The target is the bacterial endoribonuclease YbeY.

Target sequence: MKLVIQNVSGQRLPGKTSAILNKIFNKFFSKKLKEITVRFVSDRQMIELNGQFKNKKYSTDVLAFDSGDIAVCIDAAKRQCRELKHSLRRELLHLAVHGLLHIEGMSDDTEKKRELMNIKTEKLLDASASR

Starting antibody Fv, numbered sequentially along each chain: VH: EVQLVQSGAEVKKPGASVKVSCKASGYTFTDYILYWVRQAPGQGLEWIGEIDAEDFTTNFNEKFKSRATLTVDTSTSTAYLELSSLRSEDTAVYYCARNSLKAYWGQGTLVTVSS VL: DIQMTQSPSSLSASVGDRVTITCKASQNVDSFVAWFQQKPGKAPKGLIRSATTLLSGVPSRFSGSGSGTDFTLTISSLQPEDFATYYCQQSYDNPDTFGQGTKVEIK

All structures and binding changes here come from computation, and none has been observed experimentally.

Round 1. Is predicted binding worse or better with H:Y32S/H:Y35Q? (H: and L: mark the antibody's heavy and light chains; unprefixed residues are the target's.) H:Y32, in CDR-H1, rests against H86 and R90 and hydrogen-bonds to R90, while H:Y35 lies against K85.

Result: Much worse than the start, which remains the running best. The variant has no reliable modelled pose. Smaller side chains probably cannot replace the surface of two aromatic rings, though either change could be responsible.

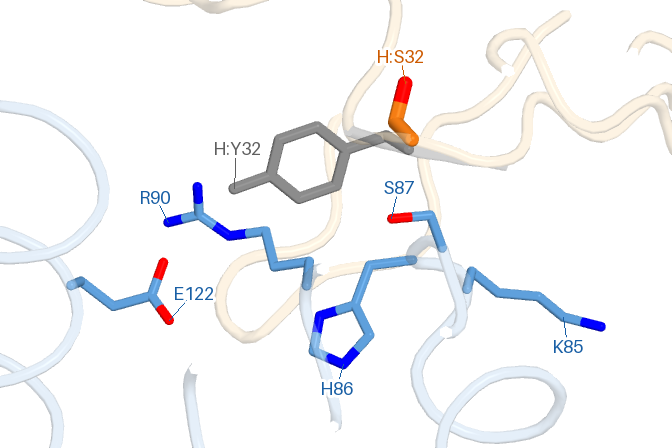
H:Y32S laid onto the earlier design's pose near H86 and R90, with the old side chain gray, the new one orange and target residues blue. Dashes in these pictures mark polar contacts in a single prediction; the text counts only contacts that most of the models share.

Round 2. Predicted gain, loss or no change from H:Y35R/H:D52Y? H:Y35 touches K85, and H:D52, in CDR-H2, touches S87.

Result: A large loss, and the pair is dropped. No dependable pose emerges. Arginine would put a positive charge beside K85, and tyrosine may crowd the target's loop at S87, but their effects cannot be separated.

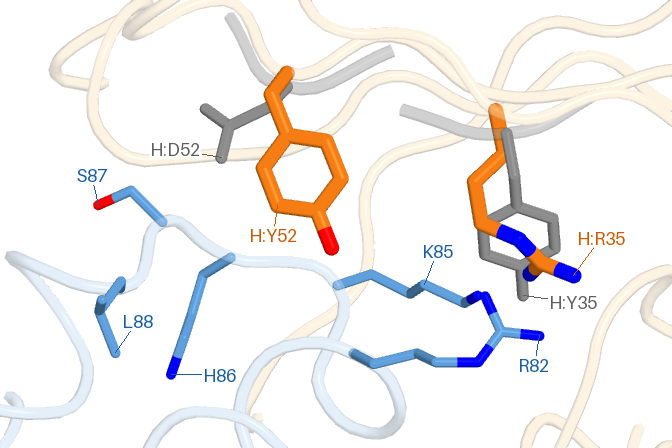
H:D52Y and H:Y35R near R82, K85 and S87.

Round 3. What is L:D96G expected to do to affinity? L:D96, in CDR-L3, forms salt bridges with R82 and K85.

Result: It sharply reduces predicted affinity and is discarded. The model cannot place this variant with confidence. Glycine removes a carboxylate serving two positive side chains and may also loosen the CDR.

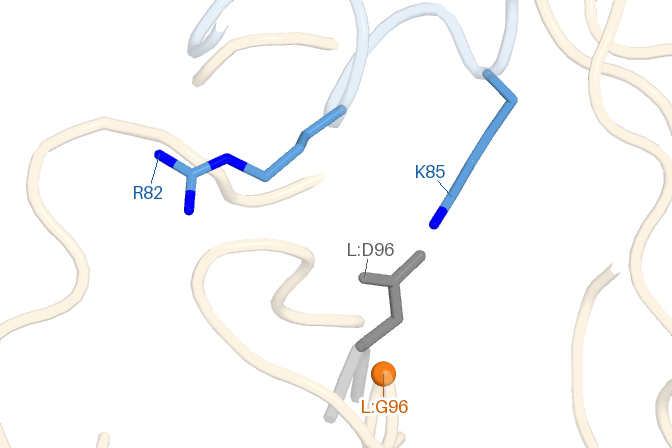
L:D96G with R82 and K85.

Round 4. How does H:Y35D/L:N94L rate for predicted binding? H:Y35 lies against K85, and L:N94, in CDR-L3, hydrogen-bonds to R82.

Result: Harmful, most likely, so the start stands. H:D35 keeps contact with K85 and adds a salt bridge to it, while L:L94 touches R82 but cannot hydrogen-bond through its side chain. Elsewhere, H:Y32 loses its hold on R90 and H:N99 leaves K85. The new charge pair apparently does not make up for these losses.

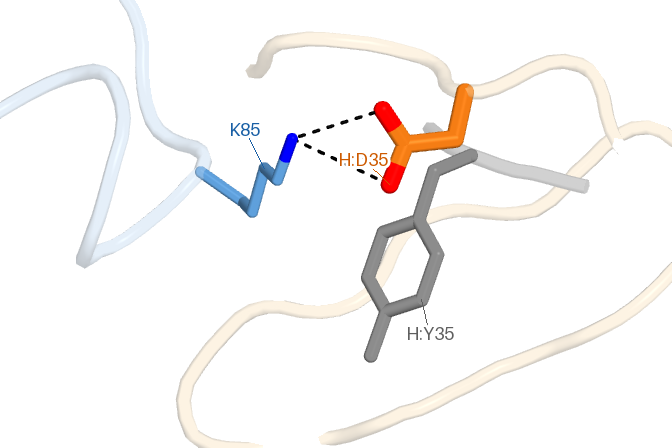
H:Y35D beside K85.

Round 5. Is modelled binding worse or better with L:R49F? L:R49 is a framework residue that leans on L84.

Result: Much worse, and the arginine stays. There is no trustworthy pose to inspect. Phenylalanine might seem a natural partner for leucine, but a rigid ring may not fit where a long, flexible side chain does.

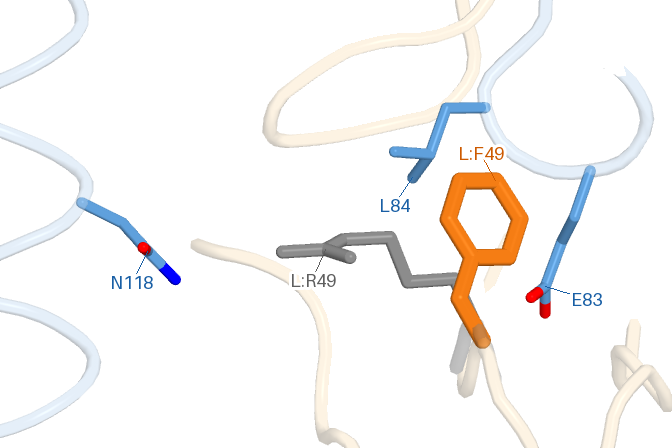
L:R49F near E83, L84 and N118.

Round 6. Predicted gain, loss or no change from H:N99Y? H:N99, in CDR-H3, sits against K85.

Result: A loss, so the change is set aside. Tyrosine touches the same lysine and finds no further partner. The contacts do not explain the decline, although space around K85 may be tight.

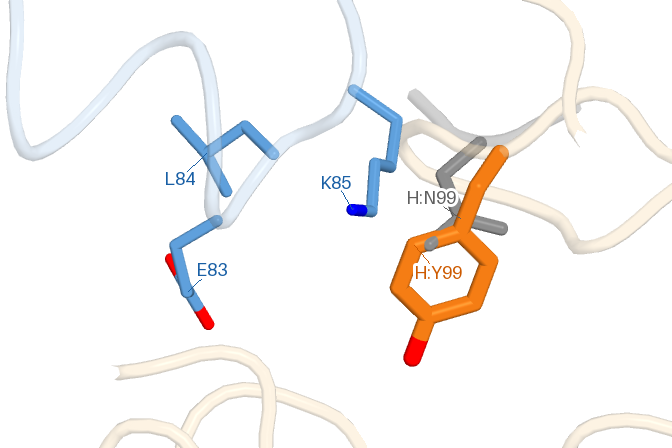
H:N99Y near E83, L84 and K85.

Round 7. What does L:S56A do to computed affinity? L:S56, in CDR-L2, has no lasting contact with the target.

Result: It leaves it about the same, and the start is still the running best. Alanine makes no lasting contact either, so the missing hydroxyl probably matters little.

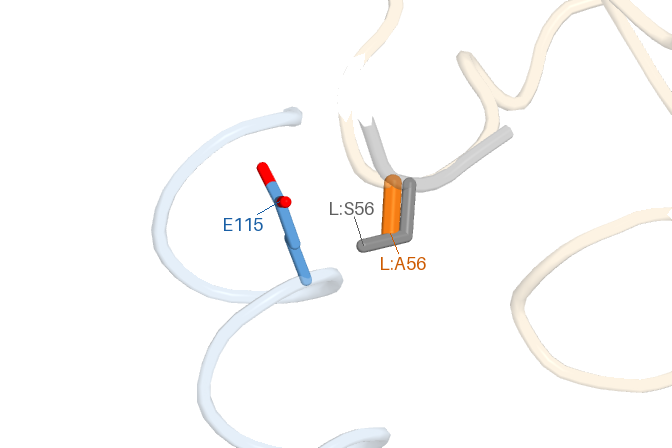
L:S56A with E115.

Round 8. Rate the expected effect of H:D31Q/L:N94D on binding. H:D31, in CDR-H1, hydrogen-bonds to S87 through its backbone and lies against R90, forming a salt bridge. L:N94 hydrogen-bonds to R82.

Result: Very harmful, most likely, and neither change is kept. The model settles on no convincing pose. Removing the negative charge beside R90 is a plausible cause, but the light-chain change may contribute.

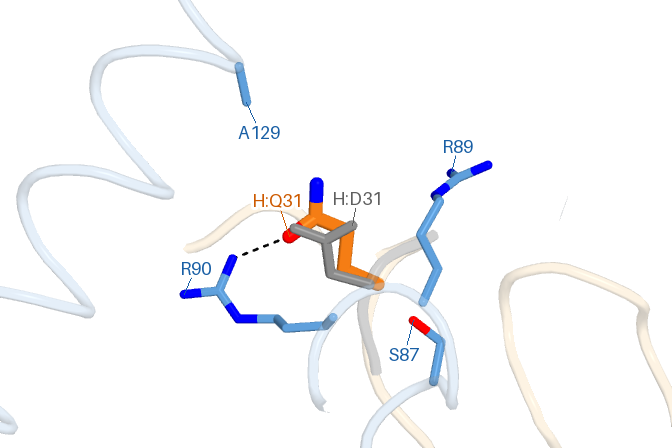
H:D31Q near S87, R89 and R90.

Round 9. Is predicted binding worse or better with H:L101R? H:L101, in CDR-H3, nestles against I119 and E122 on a target helix.

Result: Better, and this becomes the running best. Arginine takes different partners, lying along L84 and H94, hydrogen-bonding to H94 and forming a salt bridge with E91. Its neighbour H:S100 gains a backbone-to-backbone hydrogen bond with L84 and a hydrogen bond to H86. In exchange, H:D31 loses one bond to S87, H:I33 leaves H86, and H:E50 loses its salt bridge with R82. Arginine's reach and charge probably let it anchor CDR-H3 at a polar site that leucine cannot use.

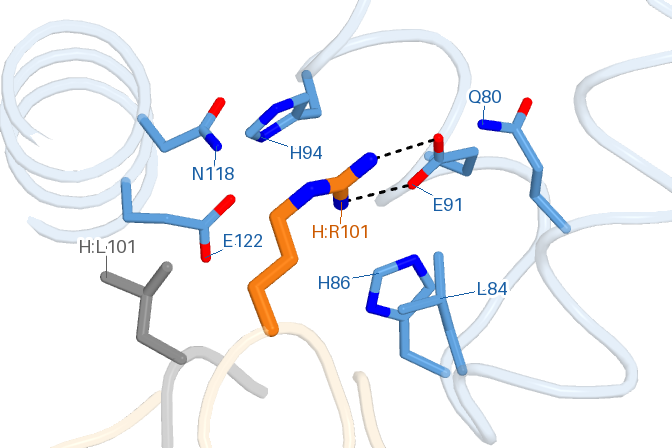
H:L101R among L84, E91, H94 and E122.

Round 10. Predicted gain, loss or no change from H:S100Y? In the running best, H:S100 hydrogen-bonds to H86 and to the backbone of L84.

Result: A large loss, so serine is retained. Tyrosine touches L84, H86 and E122 and hydrogen-bonds to E122, but both of serine's bonds disappear and the pose shifts. Although H:I33, H:E50 and H:D52 pick up contacts, H:Y32 lets go of R90 and H:D31 loses a salt bridge that it makes with R89 in the running best. The ring seems too bulky for the existing fit.

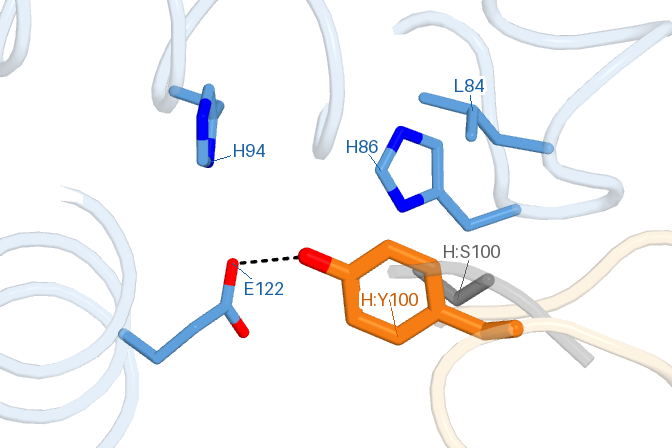
H:S100Y near L84, H86 and E122.

Round 11. What is H:Y32W expected to do to affinity? H:Y32 rests against H86 and R90 and hydrogen-bonds to R90.

Result: It greatly reduces predicted affinity and is not carried forward. Tryptophan touches both residues but lacks the hydrogen bond, and H:S100 loses its bonds to L84 and H86. New hydrogen bonds from H:T28 to D126 and from H:N99 to the E83 backbone do not compensate. Together with round 1, this suggests that the site suits tyrosine's particular size and hydroxyl.

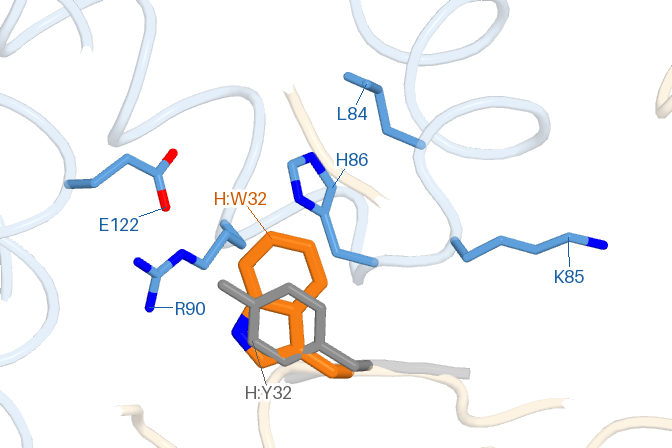
H:Y32W near H86 and R90.

Round 12. How does H:T28I/H:I33Y rate for predicted binding? Both positions are in CDR-H1. In the running best, H:T28 touches A129, while H:I33 lies against K85 and shares a backbone hydrogen bond with it.

Result: Beneficial, most likely, and the pair joins H:L101R in the running best. The partners stay the same, so the contacts alone do not explain the gain. Isoleucine may suit the methyl group of A129, and tyrosine may cover more of the K85 side chain, but neither is tested alone.

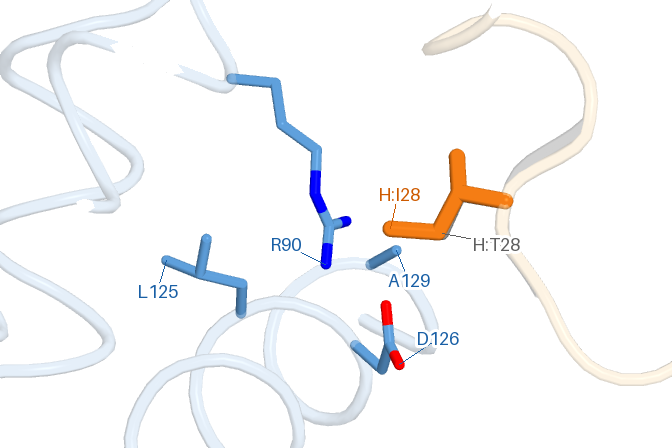
H:T28I near L125, D126 and A129.

Round 13. Is modelled binding worse or better with L:F32W/L:D93K? L:F32, in CDR-L1, now lies against R82 and E83, and L:D93, in CDR-L3, only grazes R82.

Result: Better, and both changes enter the running best. Tryptophan keeps the same partners, L:K93 makes no persistent contact, and L:S50 loses its backbone hydrogen bond to E83. A broader ring against the target's helix could account for the gain, though the charge reversal might also play a part.

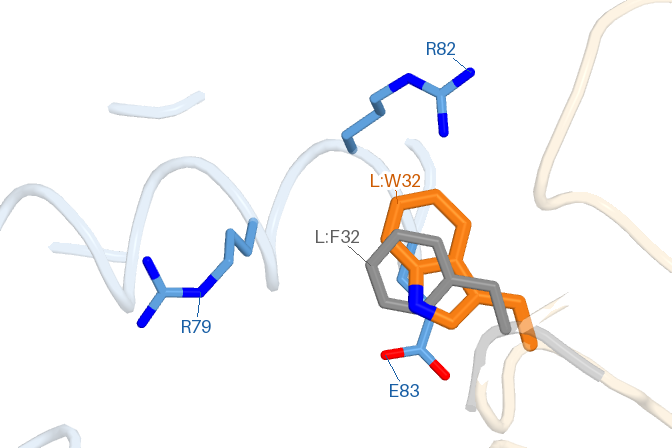
L:F32W near R79, R82 and E83.

Round 14. Predicted gain, loss or no change from H:D31N/L:Y92W? H:D31 forms salt bridges with R89 and R90, touches R90 and bonds to the S87 backbone. L:Y92, in CDR-L3, hydrogen-bonds to R82 through its backbone.

Result: A large loss, and the running best stands. Asparagine preserves the S87 bond and the contact with R90 but forfeits both salt bridges, while L:W92 has no stable contact with the target. As in round 8, the missing charge is a likely cause, but a second change again prevents a firm assignment.

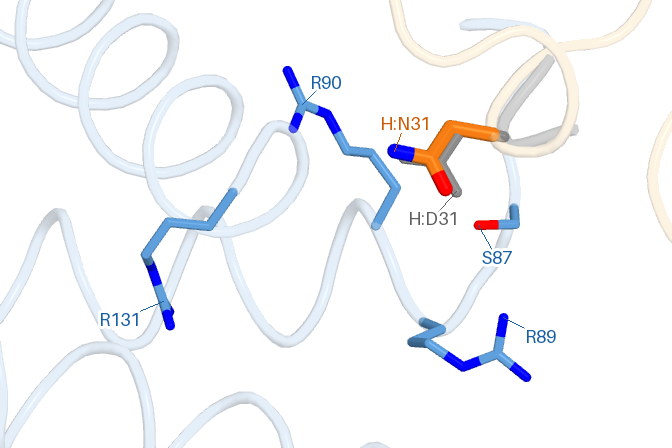
H:D31N near S87, R89 and R90.

The best design overall comes from round 13 and carries H:T28I/H:I33Y/H:L101R/L:F32W/L:D93K. It is predicted to bind far better than the start, with a confidently modelled interface.

Final sequence: VH: EVQLVQSGAEVKKPGASVKVSCKASGYIFTDYYLYWVRQAPGQGLEWIGEIDAEDFTTNFNEKFKSRATLTVDTSTSTAYLELSSLRSEDTAVYYCARNSRKAYWGQGTLVTVSS VL: DIQMTQSPSSLSASVGDRVTITCKASQNVDSWVAWFQQKPGKAPKGLIRSATTLLSGVPSRFSGSGSGTDFTLTISSLQPEDFATYYCQQSYKNPDTFGQGTKVEIK

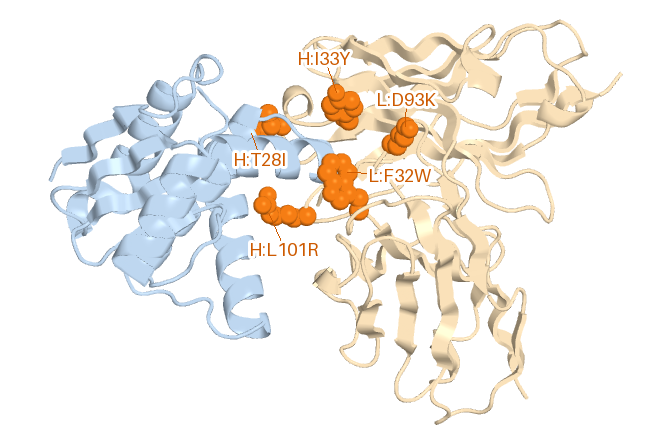
The final complex, with the target pale blue, the binder pale orange and the side chains that differ from the start as orange spheres.

The predictions favor a binder that grips YbeY from R82 to H94, with backbone hydrogen bonds from H:100, H:33 and H:31 to L84, K85 and S87. They favor acidic side chains facing the target's positive charges: L:D96 and H:E50 at K85, and H:D31 and H:E54 at the R89 and R90 patch. Of these, only L:D96 is tested alone. In CDR-H3, they favor arginine at H:101 to reach E91 and H94, beside a small serine at H:100. Tyrosine is preferred at H:32, against H86 and R90, and arginine at L:49, against L84. With evidence only from paired changes, they also favor isoleucine at H:28, tyrosine at H:33 and tryptophan at L:32, and support keeping H:Y35.

The changes to avoid, by these predictions, are stripping the acids that face K85, R89 and R90, putting bulky rings at H:99, H:100 or L:49, and trading away the hydrogen bond between H:Y32 and R90.